# Fitting a helical minibinder to a phage head-tail connector protein

The binding site on the phage gp6-like head-tail connector protein poses a mixed chemical problem. A helix presents a short nonpolar patch bordered by lysines and glutamates, while a neighboring loop offers polar side chains and exposed backbone. A binder has to cover the nonpolar surface without stranding the polar groups that lose their water in the process.

Target sequence: MDEDSILNLVKAVLGYRSTVRDELLKVIIKGVISELEKTIGIELDESNDEHFMFIVDLVAFRYKHQGGETMPRNLEYRLRNLIIKYRGKNDVG

Starting design, a 66-residue minibinder with three helices: MNEYARELKEMVREYLRNMGDGNLWALIEGVKEVIEEYEDEDERAELEEFVEELEERLERVERRAQ

Structure prediction before any mutation:
Amino acid sequence: MDEDSILNLVKAVLGYRSTVRDELLKVIIKGVISELEKTIGIELDESNDEHFMFIVDLVAFRYKHQGGETMPRNLEYRLRNLIIKYRGKNDVG
Amino acid sequence: MNEYARELKEMVREYLRNMGDGNLWALIEGVKEVIEEYEDEDERAELEEFVEELEERLERVERRAQ
């Protein structure tokens, strides 16, 4: 995935113009991508706008929610659909 | 001289305090990726110690989930 483009759009979504939080955002971006690919098993495609926008929205959500809020239902629905459509068969089955 | 590492650690710890441990595995992977990109060896070493701290925290979380 194109992490620089993700960072720029996340910052636009959050309304950020500075670089003060860039390093935390990068950690969150890298972690979300790794979780989706390695833990959940979704095969991410950098040319797939659905993947790109989901990552952006999930990163923005995880960054700005400081009360332990549960994931919004539209993100849960989108995640479930990504799993159904793009989860690679990486196990022996 | 390790102000980057100290500030990043503070931001991650504040995040975990506010969001809980649900994203902990992903944060560990994210910090590991940052370590690979950072040029200052002292900052990298401090962040590697932080990864060890986070991994110990993850082990405690996983034991409680059993």

All structures and binding effects described here are computed rather than measured. Each mutant is built from, and compared with, the best design so far, called the incumbent. Swaps always refer to binder positions.

## The central helix and the neighboring loop

G30S adds a small polar side chain to the binder's second helix, where Gly30 only grazes target Val27, Lys30 and Gly31. The swap is predicted to hurt binding, and the starting design remains the incumbent. No reliable bound arrangement emerges for the mutant. A likely reason is that the helices approach too closely here to admit even a serine.

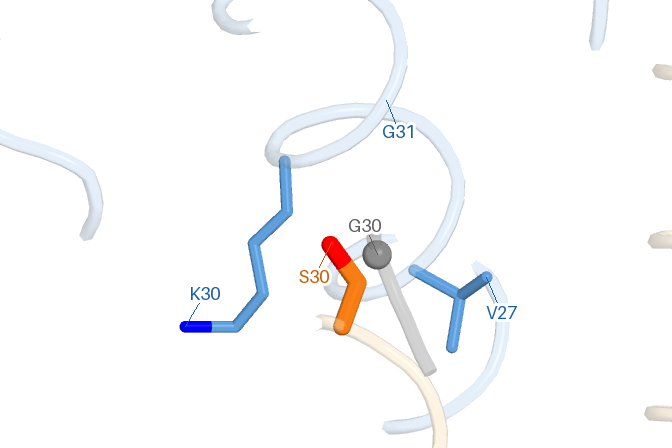
G30S beside target Val27, Lys30 and Gly31, with the old residue in gray, the new side chain in orange and target residues in blue. Only one of the repeated predictions is pictured each time, with dashes for its possible hydrogen bonds; a bond that most other predictions lack is treated as absent in the text.

M19Q changes a methionine in the binder's first helix that rests against target His65 and Gln66. In summary, the prediction is a large improvement, and the mutant becomes the incumbent. Gln19 keeps both contacts and hydrogen-bonds to the backbone of target Tyr63 and Gln66, while its own backbone pairs with that of target Gly67. Binder Tyr15 also gains contact with target Ile28. Glutamine has roughly the reach of methionine, but its amide both donates and accepts hydrogen bonds, which probably suits the exposed peptide groups of this loop.

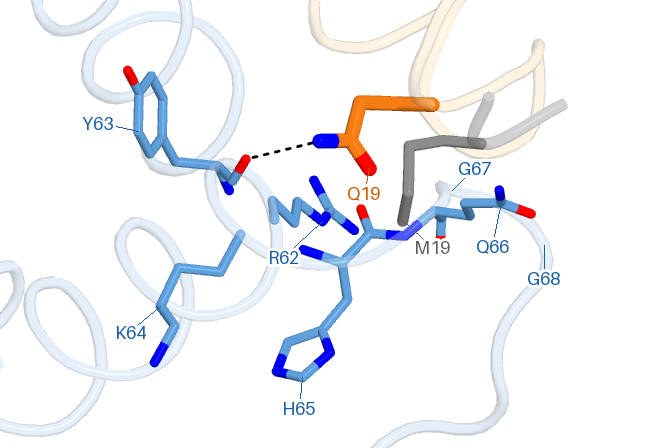
M19Q with the target segment from Arg62 to Gly68.

G22Q and A26S alter a binder loop glycine that brushes target Gly67 and a second-helix alanine that sits on target Gly31. With both swaps, binding would probably be improved, so they are carried forward. Gln22 lies against target Gly68 and hydrogen-bonds to its backbone. Ser26 stays on target Gly31 and adds hydrogen bonds to the target's Arg62 and to the backbone of its Gly31 and Val32. Both appear to satisfy polar groups on the target, and their contributions cannot be separated.

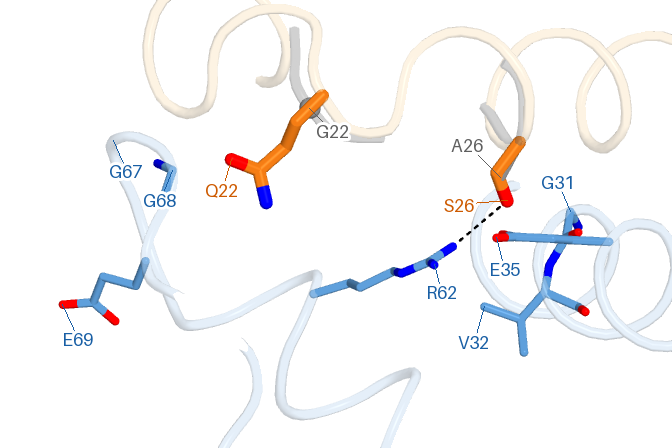
A26S and G22Q with target Gly31, Val32, Glu35, Arg62, Gly67 and Gly68.

Q19S, S26N and G30M come together. In the incumbent, Gln19 bonds to the backbone of target Arg62, Tyr63, His65 and Gln66, Ser26 bonds to target Gly31, Val32 and Arg62, and Gly30 skims the target helix. In a word, the predicted result is worse, and by a wide margin. The mutant cannot be placed on the target with confidence and is dropped. Serine may be too short to reach the loop, while the other swaps may crowd the helix.

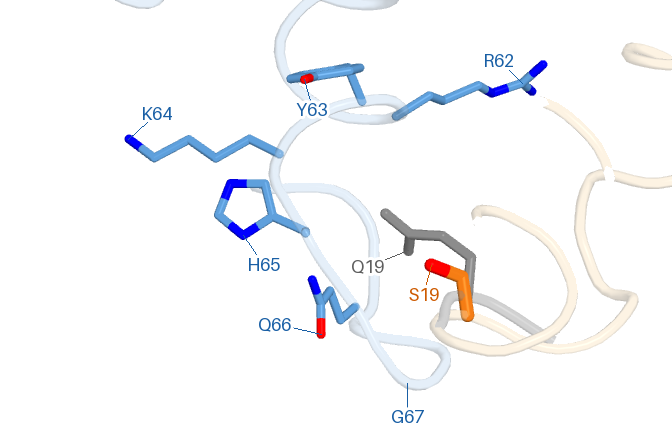
Q19S laid onto the earlier design's pose, with target Arg62 to Gly67.

## Charged flanks and backbone contacts

E14Y replaces a first-helix glutamate that forms a salt bridge with target Arg21. This mutant is expected to bind less avidly than the incumbent and is set aside. Tyr14 makes only glancing contact with target Arg21 and Gln66, so the ring apparently offers too little to repay the lost charge pair.

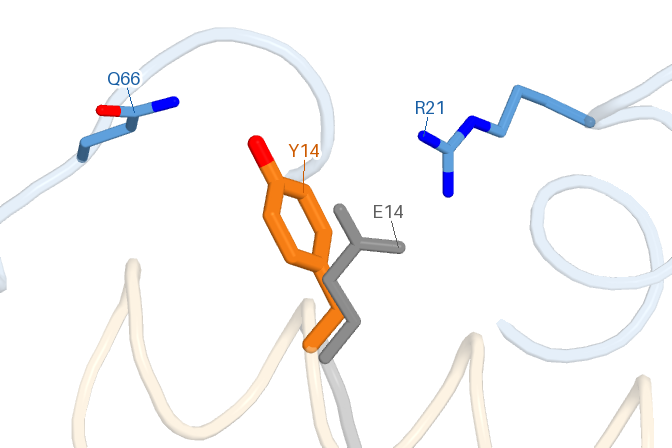
E14Y with target Arg21 and Gln66.

W25H and S26I change neighbors in the second helix, where Trp25 leans on target Glu35 and Ser26 bonds to target Gly31, Val32 and Arg62. Evaluated together, the swaps hurt predicted binding, and neither is kept. His25 hardly reaches target Glu35. Ile26 touches target Ile28, Gly31, Val32 and Glu35 but loses the serine's hydrogen bonds. Binder Met11 also loses contact with target Arg21, and binder Glu29 its salt bridge to target Lys38. Broader contact at position 26 seems unable to offset these losses.

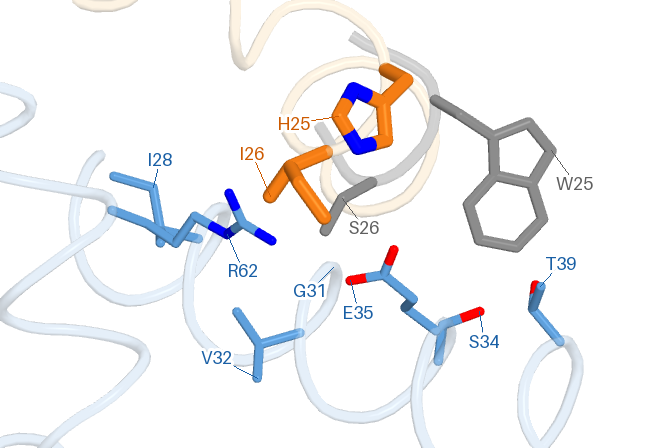
S26I and W25H with target Ile28, Gly31, Val32, Glu35 and Arg62.

N18I, Q19Y and S26A replace first-helix Asn18, which lightly touches target Gln66 and Gly67, along with Gln19 and Ser26, which hydrogen-bond to the target loop and helix. The computed verdict is a large setback, leaving the incumbent unchanged. No dependable complex is obtained. Removing both the amide at 19 and the hydroxyl at 26 is a plausible cause, although no single swap can be blamed.

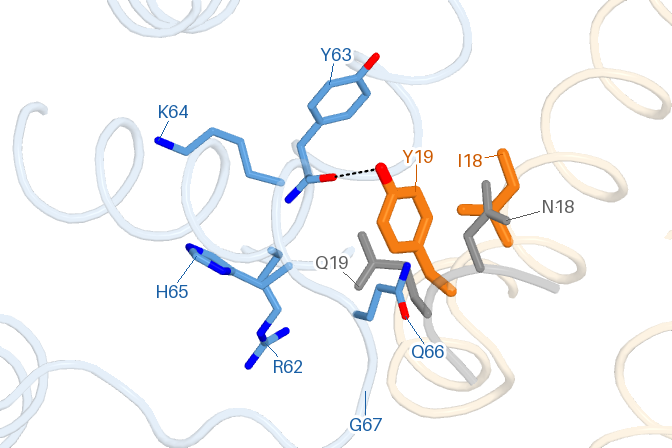
Q19Y and N18I with target Arg62 to Gly67.

Q19L, V34I and Y38N span the site. Gln19 bonds to the target loop's backbone, second-helix Val34 rests on target Val27 and Lys30, and Tyr38, in a binder loop, just reaches target Glu23. With these swaps, binding is predicted to be severely compromised, and they are discarded. Leu19 contacts target His65 and Gln66 without hydrogen bonds, Ile34 keeps the valine's partners, and Asn38 has no lasting contact. Binder Tyr15 gains contact with target Arg62. The lost backbone bonds are the likeliest explanation, consistent with glutamine's advantage over methionine.

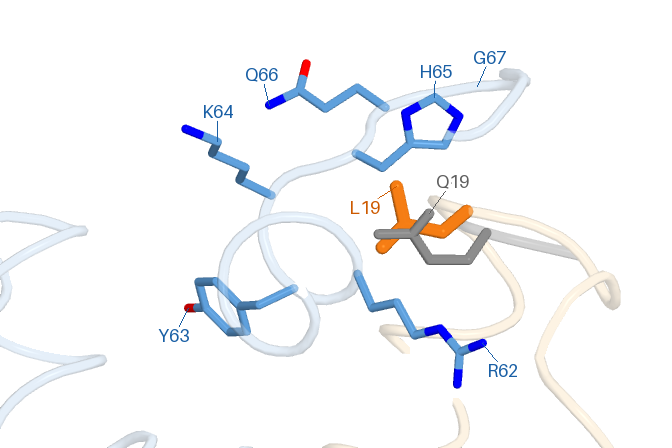
Q19L with target Arg62 to Gly67.

N18Q and E29N lengthen the asparagine near target Gln66 and Gly67 and shorten a second-helix glutamate that hydrogen-bonds to target Ser34 and pairs with target Lys38. The one-word prediction is worse, so the incumbent stands. Gln18 gains a backbone-to-backbone hydrogen bond with target Gly67, but Asn29 retains only faint contact with target Ser34. Losing the glutamate's charge and reach probably outweighs the new bond.

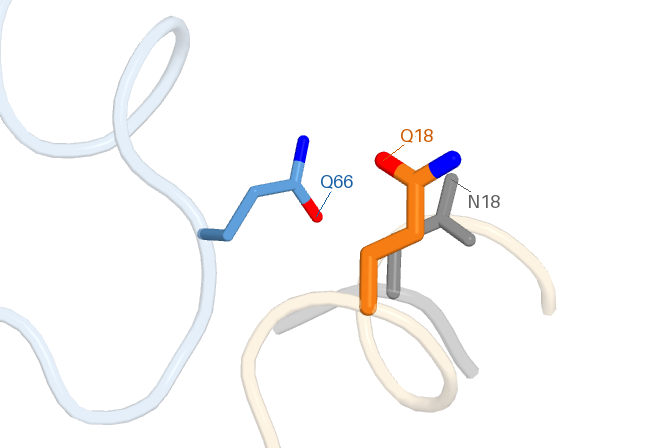
N18Q with target Gln66.

## The patch around target Arg21 and Leu24

M11G removes a first-helix side chain that lies across target Arg21, Glu23 and Leu24. The mutant is expected to bind less tightly than the incumbent and is not retained. Gly11 keeps only a trace of contact with target Leu24. The swap probably leaves this patch uncovered, and glycine may also loosen the binder's helix.

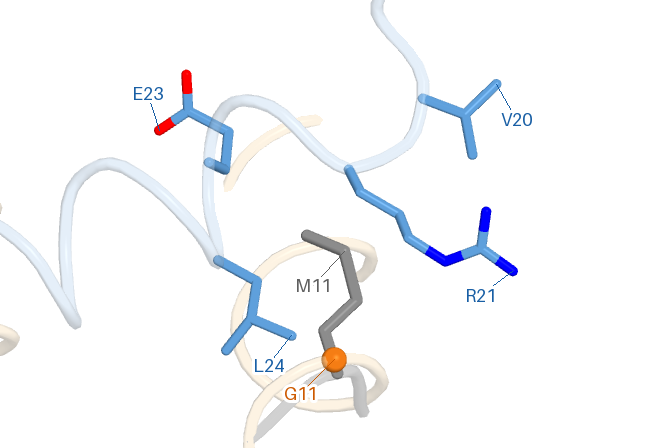
M11G with target Val20, Arg21, Glu23 and Leu24.

N2V, M11L and Q19Y change Asn2, which has no stable target contact, the same methionine, and the glutamine bonded to the target loop. When modelled, the combination hurts binding, and it is rejected. Val2 stays out of the interface, Leu11 contacts only target Leu24, and Tyr19 lies against target Lys64 and His65 without the backbone bonds. The salt bridge from binder Glu29 to target Lys38 also disappears. Reduced coverage at 11 and lost hydrogen bonding at 19 could both contribute.

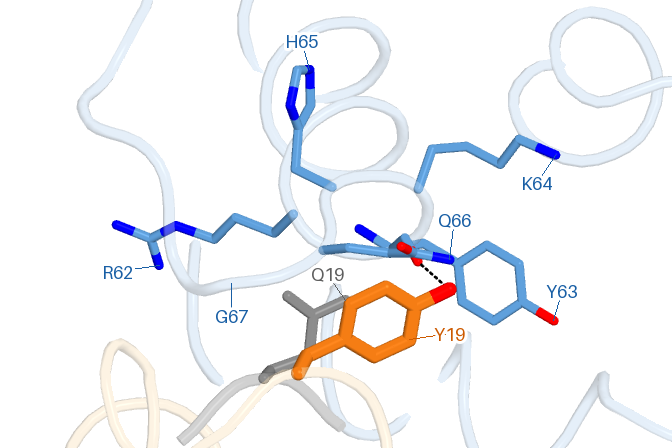
Q19Y with target Arg62 to Gly67.

Y4K, M11Q and E33D involve first-helix Tyr4, which has no persistent contact in the incumbent, Met11 on its patch, and second-helix Glu33, which touches target Lys30 and pairs with target Lys38. Overall, the prediction is an improvement, and all three swaps enter the incumbent. Gln11 still covers target Arg21 and Leu24 and adds a hydrogen bond to the backbone of target Val20. Lys4 finds no steady partner, and Asp33 keeps target Lys30 but loses the salt bridge. Binder Tyr38 gains a hydrogen bond to target Glu23. The new hydrogen bonds may explain the gain, though no swap is tested alone.

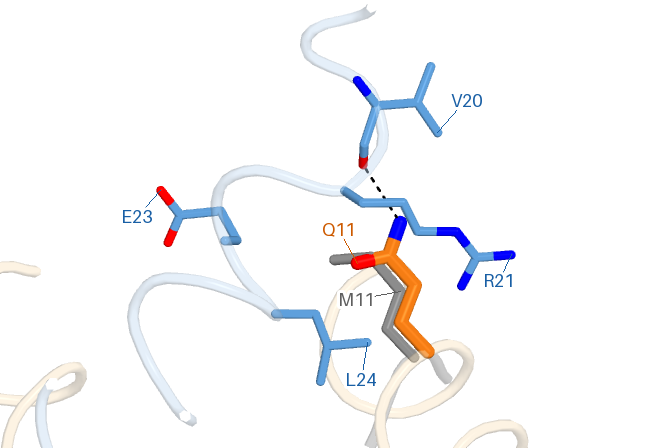
M11Q with target Val20, Arg21, Glu23 and Leu24.

## The helix face around target Val27 and Gly31

G30F places an aromatic ring where binder Gly30 skims target Val27, Lys30 and Gly31. If this swap were made, binding would be expected to suffer greatly, so glycine stays. The mutant has no trustworthy bound position. Taken with the serine result, this suggests that the gap between the helices has no room for a side chain, whether polar or nonpolar.

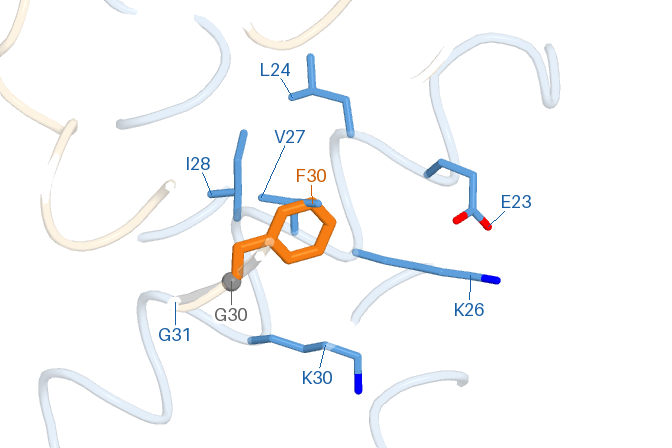
G30F laid onto the earlier design's pose, with target residues including Val27, Lys30 and Gly31.

G30W and V34D change that glycine together with the valine that now rests on target Lys26, Val27 and Lys30. Put briefly, predicted binding is far worse, and the incumbent is kept. Again, no convincing complex emerges. Tryptophan probably holds the helices apart, and aspartate would bring a charge against nonpolar target Val27, although its separate effect is unknown.

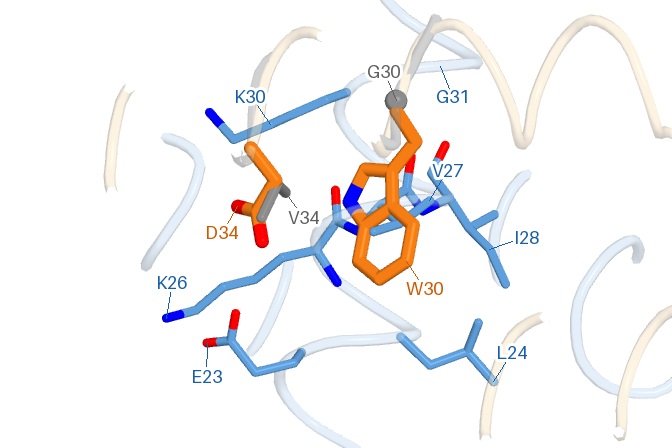
V34D and G30W laid onto the earlier design's pose, with target residues including Lys26, Val27, Lys30 and Gly31.

M1S, N23Y, V34L and E59A are combined. The binder's terminal Met1 and third-helix Glu59 have no regular target contact, its loop residue Asn23 touches target Arg62, and Val34 sits on target Lys26, Val27 and Lys30. This mutant is predicted to bind more avidly than the incumbent and replaces it. Leu34 keeps the valine's partners and extends to target Glu23, Tyr23 stays on target Arg62, and Ser1 and Ala59 remain uninvolved. Binder Lys4 and Tyr15 gain contact with target Glu23 and Arg62, respectively, while binder Leu27 loses its packing against target Val27. Fuller coverage by the larger side chains is a plausible reason, but the credit belongs to the set.

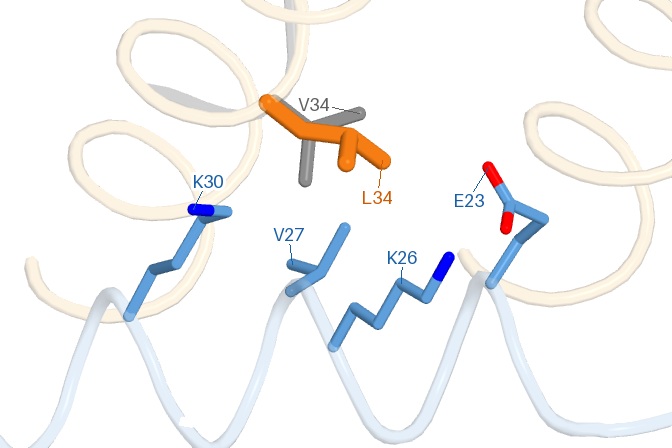
V34L with target Glu23, Lys26, Val27 and Lys30.

Y23Q, S26R, L27M and V31K alter the middle of the interface. Tyr23 lies on target Arg62, Ser26 bonds to target Gly31 and Arg62, Leu27 grazes target Val27 and Ile28, and Val31 rests on target Val27. The set is computed to hurt binding badly and is not adopted. No bound arrangement is reliable enough to give contacts. Arginine may crowd target Gly31 and repel target Arg62, while lysine would put a charge on the nonpolar patch.

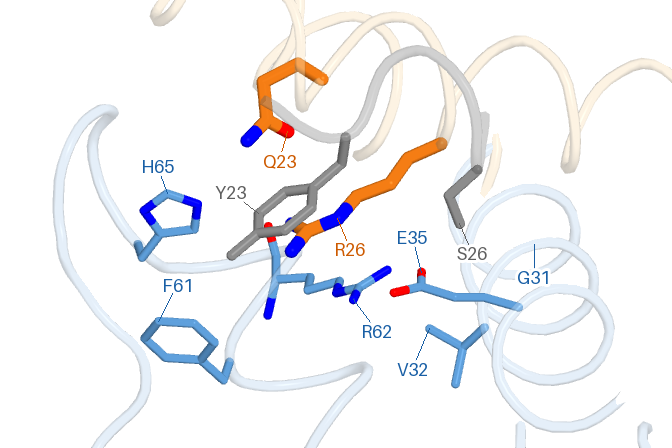
S26R and Y23Q laid onto the earlier design's pose, with target Gly31, Val32, Glu35, Phe61, Arg62 and His65.

## The whole interface

The best design carries M1S, Y4K, M11Q, M19Q, G22Q, N23Y, A26S, E33D, V34L and E59A. It is predicted to bind far better than the starting design, and its interface is modelled with confidence.

Final sequence: SNEKARELKEQVREYLRNQGDQYLWSLIEGVKDLIEEYEDEDERAELEEFVEELEERLARVERRAQ

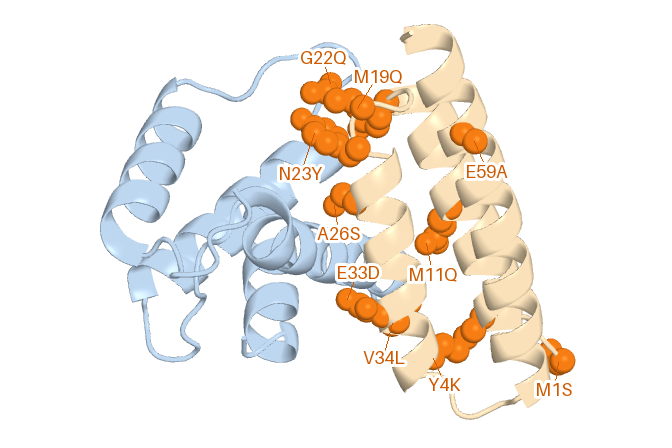
The whole final complex, with the target in pale blue, the binder in pale orange and side chains that differ from the start as orange spheres.

The predictions favor a binder that fits closely against the target helix and hydrogen-bonds to the backbone around it. Glutamine at binder position 19, facing the target loop from His65 to Gly67, has the clearest support. Glutamine at 11 and serine at 26 follow the same principle, though both arrive with other swaps. Nonpolar side chains at binder positions 8, 31 and 34 cover target Val27, tyrosines at 15 and 23 meet target Arg62, and glutamates at 14 and 29 pair with target Arg21 and Lys38.

The predictions also favor keeping glycine at binder position 30 and a long side chain at 11, and they argue against giving up the salt bridge at 14. On the weaker evidence of combined swaps, they disfavor short or aromatic residues at 19, bulky residues at 26, and charges placed against target Val27.